The target was a bacterial PI-PLC Y-box domain-containing protein.

Target sequence: MDFNKKLMFEYKNYKGEVSLRHVYPQGIRYGSTEWHPEEQWLLKAWDYAKGDYREFAMKDILEFM

Starting nanobody, numbered sequentially along the chain: QVQLVESGGGLVQAGGSLRLSCAASGNILKNFIMGWYRQTPGSQRELVATIINLDTNDAGNTNYVDSVKGRFTISGDNAKNTVYLQMSSLKPEDTAVYYCNLQQLPKDTDDTYNYWGQGTQVTVSS

A model of the two together, with the target as the first chain:
């Protein structure tokens, strides 16, 4: 994963819905969130479509473009 | 509810050009991505290009898969809620049904809403 460039990937949300995400990666951490109470690898990134930072569960990233 | 209507497909010789259009109507939220996908029989739909919020003025808002970079250009017209795909230097491998997609990504939820057009056939003869 290159933290110096934009990434594009398919992401599965908590309902199983797949969306295409455009992000600028900030880092990864092992931990939990309110949406993912089990500890796991999380990608923190700037989400271009939403205009805010977000954490993505790496197990739910289906395919990088 | 959102509806998408594609147009501009057709038959063209290799090396030629086509411009696809997709007009969106309905309740379109502030944060969305529009894009073009394509599909051949027996394969999954594949991404071609995307544009965030129909914003052509920021190159960071457009993305392309490698196989079309330099040949295809995605652009948007916010006043018409319309996305375009200018396809140039067309190859027989570009033959597919092209689908317009609109993906609503509300800022404050993890929900996503996907809408698809009916598709427009692009056929590139050798």
């Amino acid at each position: 994963m290159d933290f110096n460039k934009k990434l594009m990937f398919e992401y599965k949300n908590y309902k199983g819905e797949v969306s295409l995400r455009h992000v600028y990666p900030q880092g990864i951490r092992y931990g939990s969130t309110e949406w993912h109470p089990e500890e796991q690898w999380l990608l923190k990134a700037w989400d271009y479509a939403k205009g805010d930072y977000r954490e993505f569960a790496m197990k739910d990233i289906l395919e990088f473009m | 509810q959102v509806q998408l209507v594609e147009s501009g497909g057709g038959l063209v010789q290799a090396g030629g050009s086509l411009r696809l259009s997709c007009a969106a109507s309905g309740n379109i939220l502030k944060n969305f991505i529009m894009g073009w996908y394509r599909q051949t029989p027996g394969s999954q739909r594949e991404l071609v290009a995307t544009i965030i919020n129909l914003d052509t003025n920021d190159a960071g808002n457009t993305n392309y898969v490698d196989s079309v970079k330099g040949r295809f250009t995605i652009s948007g017209d916010n006043a018409k809620n319309t996305v375009y795909l200018q396809m140039s230097s067309l190859k027989p491998e570009d033959t597919a049904v092209y689908y317009c997609n609109l993906q609503q990504l509300p800022k404050d939820t993890d929900d996503t809403y996907n809408y698809w057009g009916q598709g427009t056939q692009v056929t590139v003869s050798s």

All structures and binding outcomes were predicted from modeled interfaces, not measured.

The first design made the CDR3 edits D111P and T112S, and its predicted affinity was far lower than the starting nanobody's. D111 had hydrogen-bonded to target Y14 and formed a salt bridge with target K15, while T112 lay against target E17 and S19. The variant could not be placed reliably, possibly because proline removed the charge and constrained the loop.

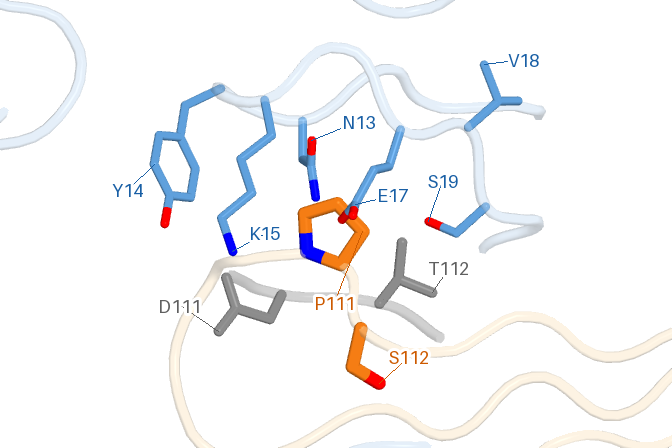
D111P and T112S overlaid on the earlier pose near target Y14, K15 and E17, with old side chains gray, new ones orange and target residues blue. These views use one predicted model apiece and draw its polar contacts as dashes; some don't hold up in repeat predictions, and the text doesn't count them.

I52L with T109D was predicted to bind worse than the starting nanobody. In CDR2, I52 had rested against target H22, Y48 and A49, and the T109 backbone had bonded to target K50. No dependable pose emerged to distinguish the effects of altered branching and added charge.

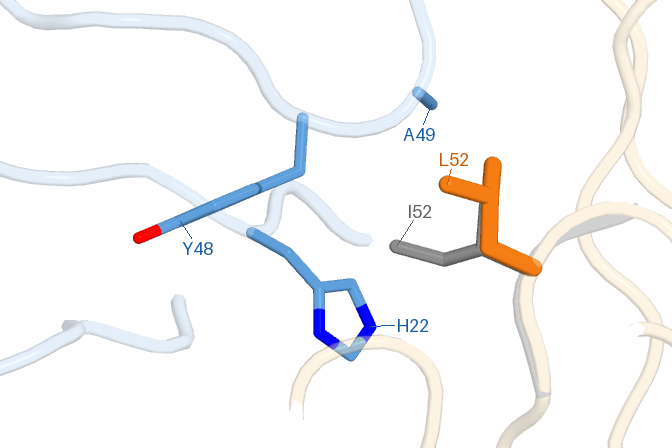
I52L overlaid on the earlier pose beside target H22, Y48 and A49.

I33V with D110N was expected to enhance affinity greatly, and this design became the current lead. The smaller V33 in CDR1 touched target H22 instead of A49. N110 kept the backbone hydrogen bond to target N13 but gave up the salt bridge to target R54. Meanwhile, binder L105 reached target R21, and binder K107 engaged target D52 and R54, which may have outweighed that loss.

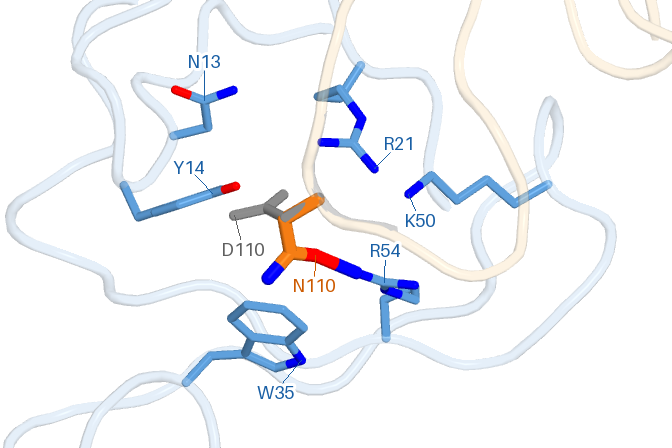
D110N with target N13, Y14 and R54.

Adding N110K and N114D was predicted to destabilize the complex severely. N114 had hydrogen-bonded to the backbone of target V18. The new geometry was uncertain, but a lysine at 110 may have been repelled by target K50 and R54.

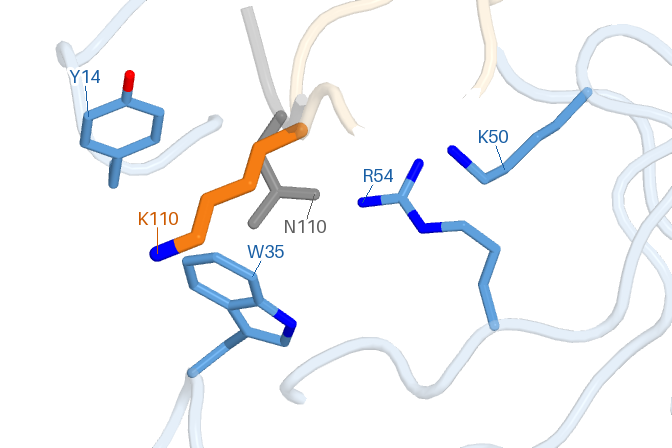
N110K near target Y14, K50 and R54.

With N31Y, N53D, L105D and P106V, predicted affinity was higher, and all four edits joined the current lead. The pose shifted, and Y31 lay against target G51, replacing a hydrogen bond to the target A49 backbone. D105 formed a salt bridge with target K50 and a backbone-to-backbone hydrogen bond with target A49. An acid plausibly suited this lysine better than leucine had, although no edit was isolated. D53 made no lasting contact, and V106 only grazed target K50.

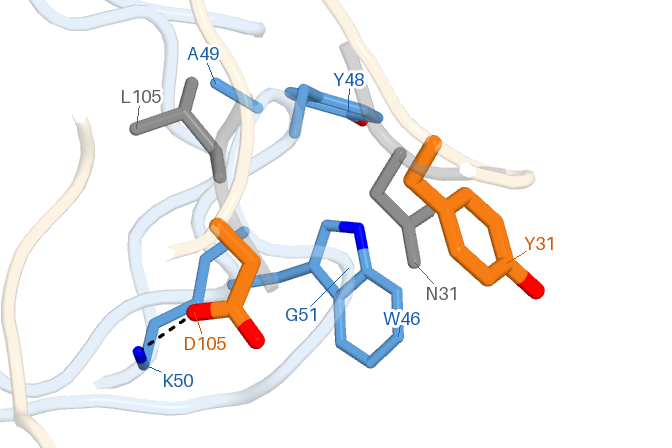
L105D and N31Y near target A49, K50 and G51, with the old binder overlaid on the new pose.

F32N, V33I, T50R and D111N together were expected to reduce affinity sharply. In the current lead, D111 formed salt bridges with target R21 and R54, and T50 hydrogen-bonded to target H22. No reliable pose was found, but neutral asparagine could not have kept those bridges, and arginine may have crowded the histidine.

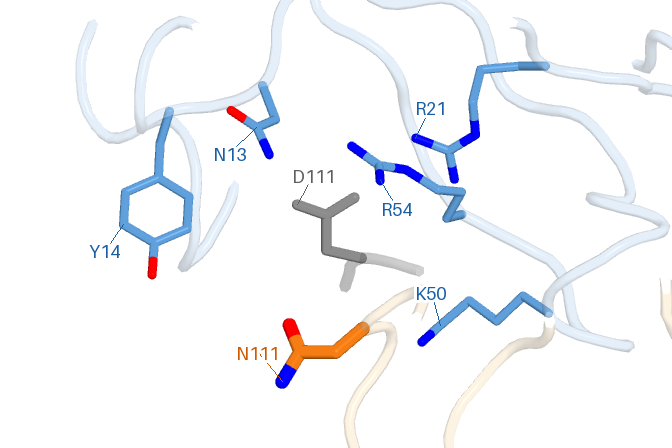
D111N overlaid on the earlier pose near target N13, R21 and R54.

The design carrying F32Y, D58S, Q104L and V106A was predicted to bind far worse. F32, Q104 and V106 had only brushed the target, whereas D58 had formed a salt bridge with target K6. Losing that charge pair was a plausible cause, though the variant's placement was unresolved.

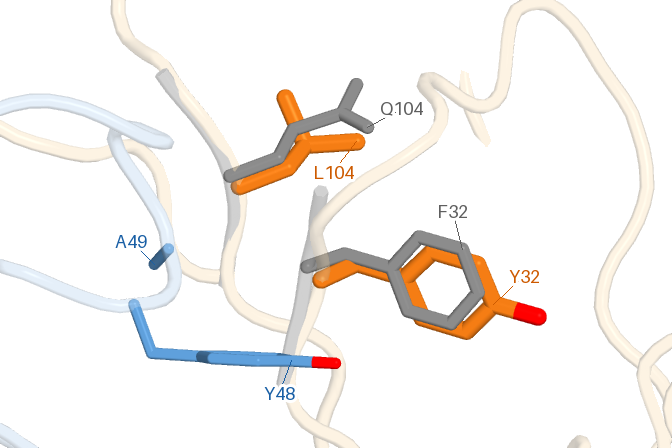
F32Y and Q104L beside target Y48 and A49.

Y31R, T50I, I52W and D58S gave much lower predicted affinity. These edits removed both the hydroxyl that bonded to target H22 and the acid paired with target K6, while adding bulk where I52 had met target K6, H22 and Y48. Without a trustworthy pose, any crowding remained conjecture.

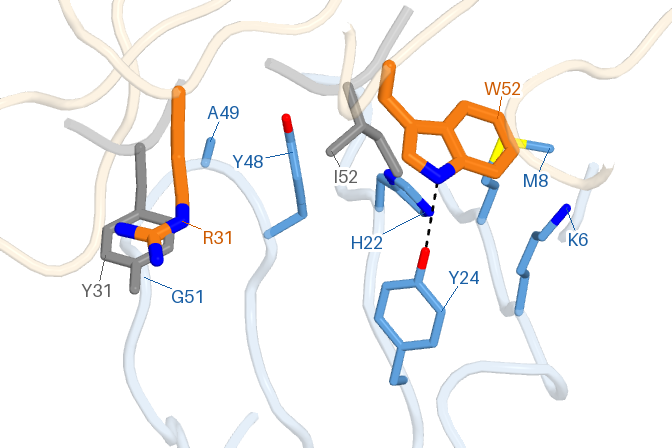
I52W and Y31R with target K6, H22, Y48 and G51.

I52W with T109Y was predicted to destabilize the complex strongly. W52 retained the isoleucine's partners and added target V23, while Y109 kept its backbone bond to target K50 and leaned on target W35. Binder V33 lost touch with target Y48, but the contacts, mostly gains, did not explain so large a drop.

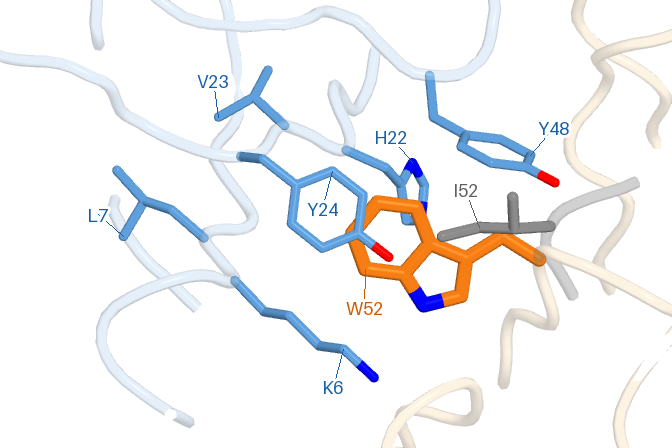
I52W among target K6, H22, V23 and Y48.

Y31L with D111E was expected to reduce affinity greatly. Leucine replaced the ring lying on target G51, and glutamate kept the charge facing target R21 and R54 but lengthened its reach. The complex could not be modeled with confidence, suggesting that the ring, the acid's exact length or both mattered.

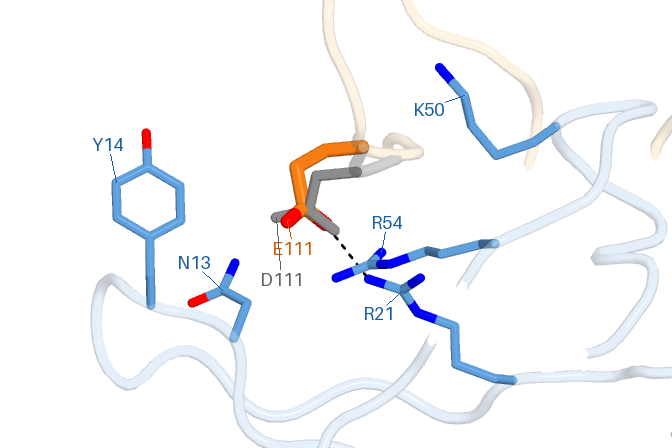
D111E near target N13, R21 and R54.

After D111Q and T112A, predicted affinity was far lower. Glutamine lacked the charge to pair with the target arginines, and alanine trimmed a side chain that had touched target A49 and K50. Either could have loosened CDR3, although no clear binding mode emerged.

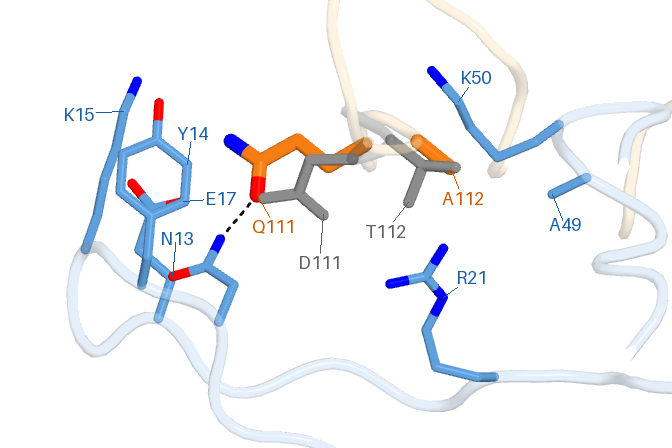
D111Q and T112A with target R21, A49 and K50.

The combination of F32N, D105Y, N110D and T112V was predicted to bind much worse. In a shifted pose, D110 formed salt bridges with target R21 and R54, but Y105 lacked the bridge to target K50 and the backbone bond to target A49. Binder Y31 left target G51, and binder V33 left target Y48 and A49. The new contacts apparently did not compensate for a poorer grip on this target loop.

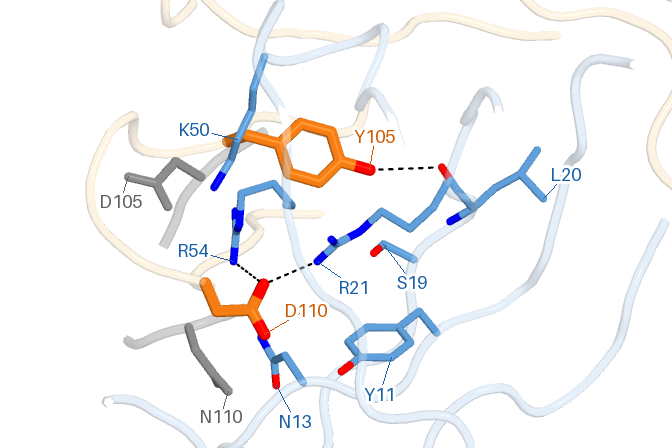
N110D and D105Y near target R21, K50 and R54, with the old binder overlaid on the new pose.

T109S, N110D, Y113A and N114T left predicted affinity essentially unchanged and were not carried forward. S109 preserved the backbone bond to target K50, and binder positions 113 and 114 had little or no contact before or after. D110 stayed against target W35 and added a salt bridge to target R54, with no evident net benefit.

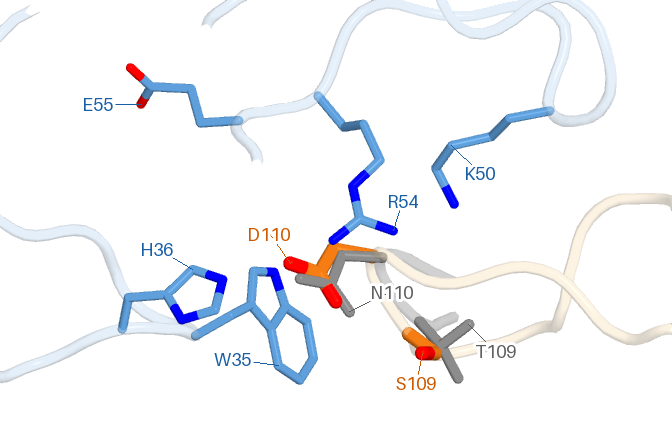
N110D and T109S beside target W35, K50 and R54.

F32Y, I52A, V106I and T109E were expected to reduce affinity steeply. A52 still reached target Y48 but no longer K6 or H22, and E109 lost the backbone bond to target K50. Binder D105 also switched its salt bridge from target K50 to R54. Thinner packing at 52 and a weaker hold on that lysine may both have contributed.

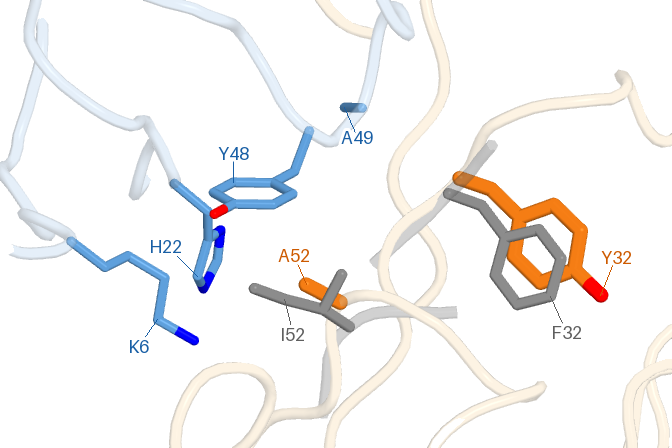
I52A and F32Y with target K6, H22, Y48 and A49.

Y31Q, Q103A, N110D and D111Y were predicted to destabilize the complex greatly. Alanine could not reproduce the hydrogen bonds from Q103 to target R21 and the target L20 backbone, and tyrosine removed the charge at 111. The pose was undetermined, but an acid at 110 evidently did not rescue the combination.

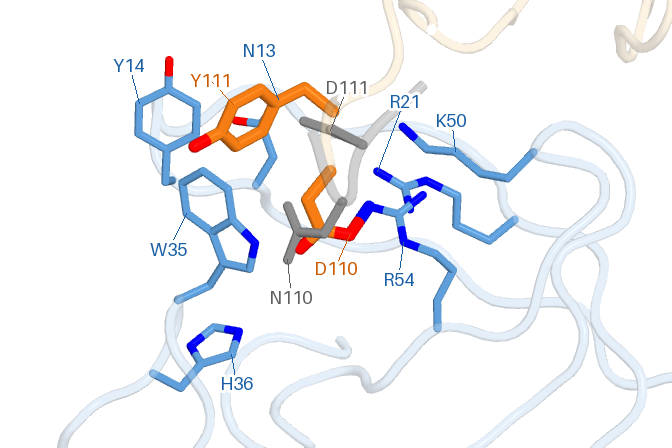
D111Y and N110D near target R21, W35 and R54.

For I52L, D58N, D105G and N110D, predicted affinity was lower. L52 kept the same partners, and G105 retained the backbone bond to target A49, but the salt bridges to target K6 and K50 disappeared, as did the hydrogen bond from binder N61 to target K6. The new bridge from D110 to target R54 seemed an insufficient replacement.

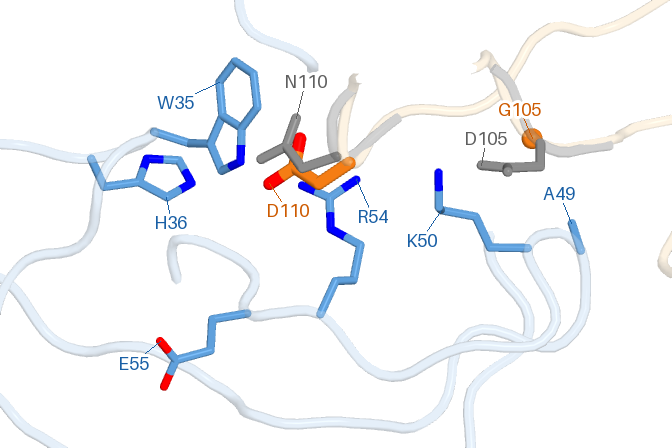
N110D and D105G with target W35, A49, K50 and R54.

A design with Y31S, T50S, D111T and N114Q was predicted to bind far worse. The serines offered less surface to target G51 and H22, and threonine could not form the salt bridges of D111. These were plausible costs, but the model gave no firm placement to check them against.

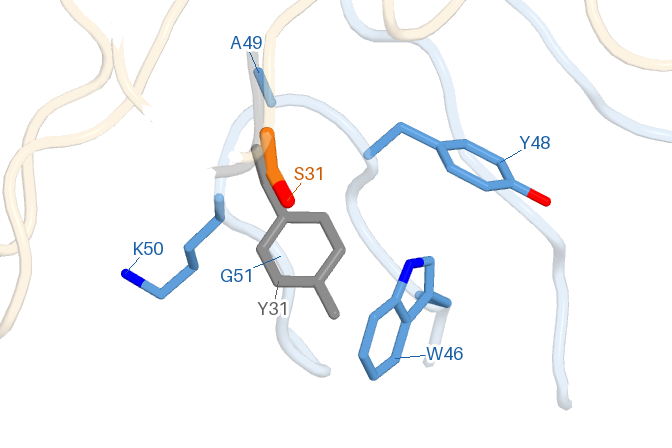
Y31S near target Y48, A49 and G51.

Y31I, F32N, V33I and D105Y were expected to reduce affinity severely. All four positions had touched the target stretch from Y48 to G51, F32 only lightly. The resulting pose was unreliable, though losing the acid beside target K50 may again have contributed.

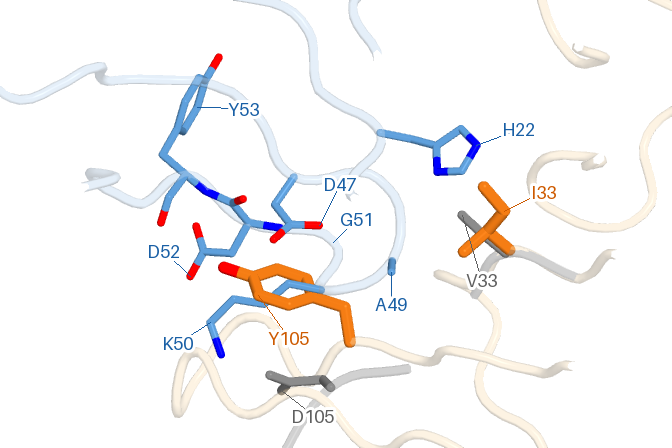
D105Y and V33I overlaid on the earlier pose near target H22, A49 and K50.

N110I with D111Y gave far lower predicted affinity. N110 had rested against target W35 and R54, and D111 had bonded to target N13 as well as both arginines. No convincing pose remained, perhaps because larger, more hydrophobic side chains suited this charged patch poorly.

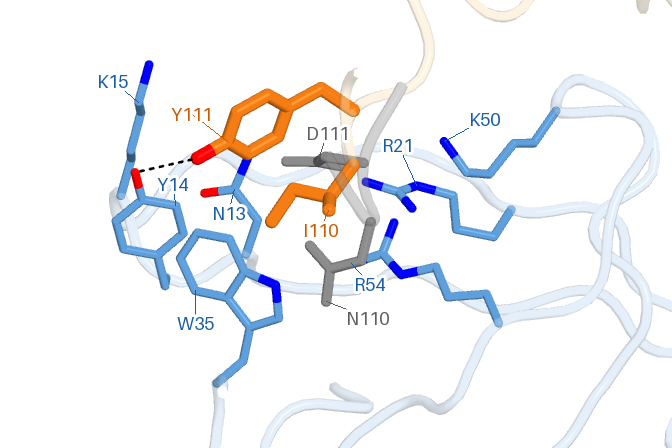
D111Y and N110I among target N13, R21, W35 and R54.

The best design overall carried N31Y, I33V, N53D, L105D, P106V and D110N. It was predicted to bind far better than the starting nanobody, with a confidently modeled interface.

Final sequence: QVQLVESGGGLVQAGGSLRLSCAASGNILKYFVMGWYRQTPGSQRELVATIIDLDTNDAGNTNYVDSVKGRFTISGDNAKNTVYLQMSSLKPEDTAVYYCNLQQDVKDTNDTYNYWGQGTQVTVSS

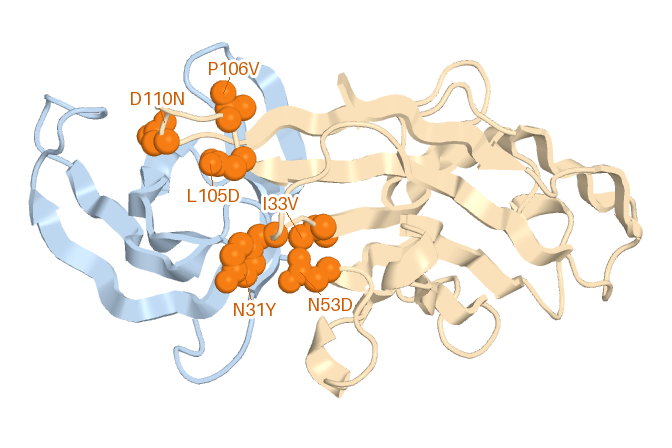
The final complex, with the target pale blue, the binder pale orange and side chains that differ from the start as orange spheres.

The predictions favored acids placed against the target's basic residues: binder D111 with target R21 and R54, D105 with target K50, and D58 with target K6. They also favored moderately sized aliphatic side chains, binder V33 and I52, against target H22 and Y48, and a tyrosine at 31 against target G51. Polar binder residues T50 and Q103 supplied hydrogen bonds, the former to target H22 and the latter to target L20 and R21. Binder positions 109 and 110 bonded through their backbones and tolerated serine and aspartate in a design that also altered the peripheral positions 113 and 114.

Because edits always came in groups, these preferences were inferred. The most consistent warning concerned binder D111, since every design that replaced it, even with glutamate, had far lower predicted affinity. The predictions also disfavored designs that removed the acids at 58 or 105, replaced binder Y31 or T50, or enlarged, shrank or reshaped binder I52.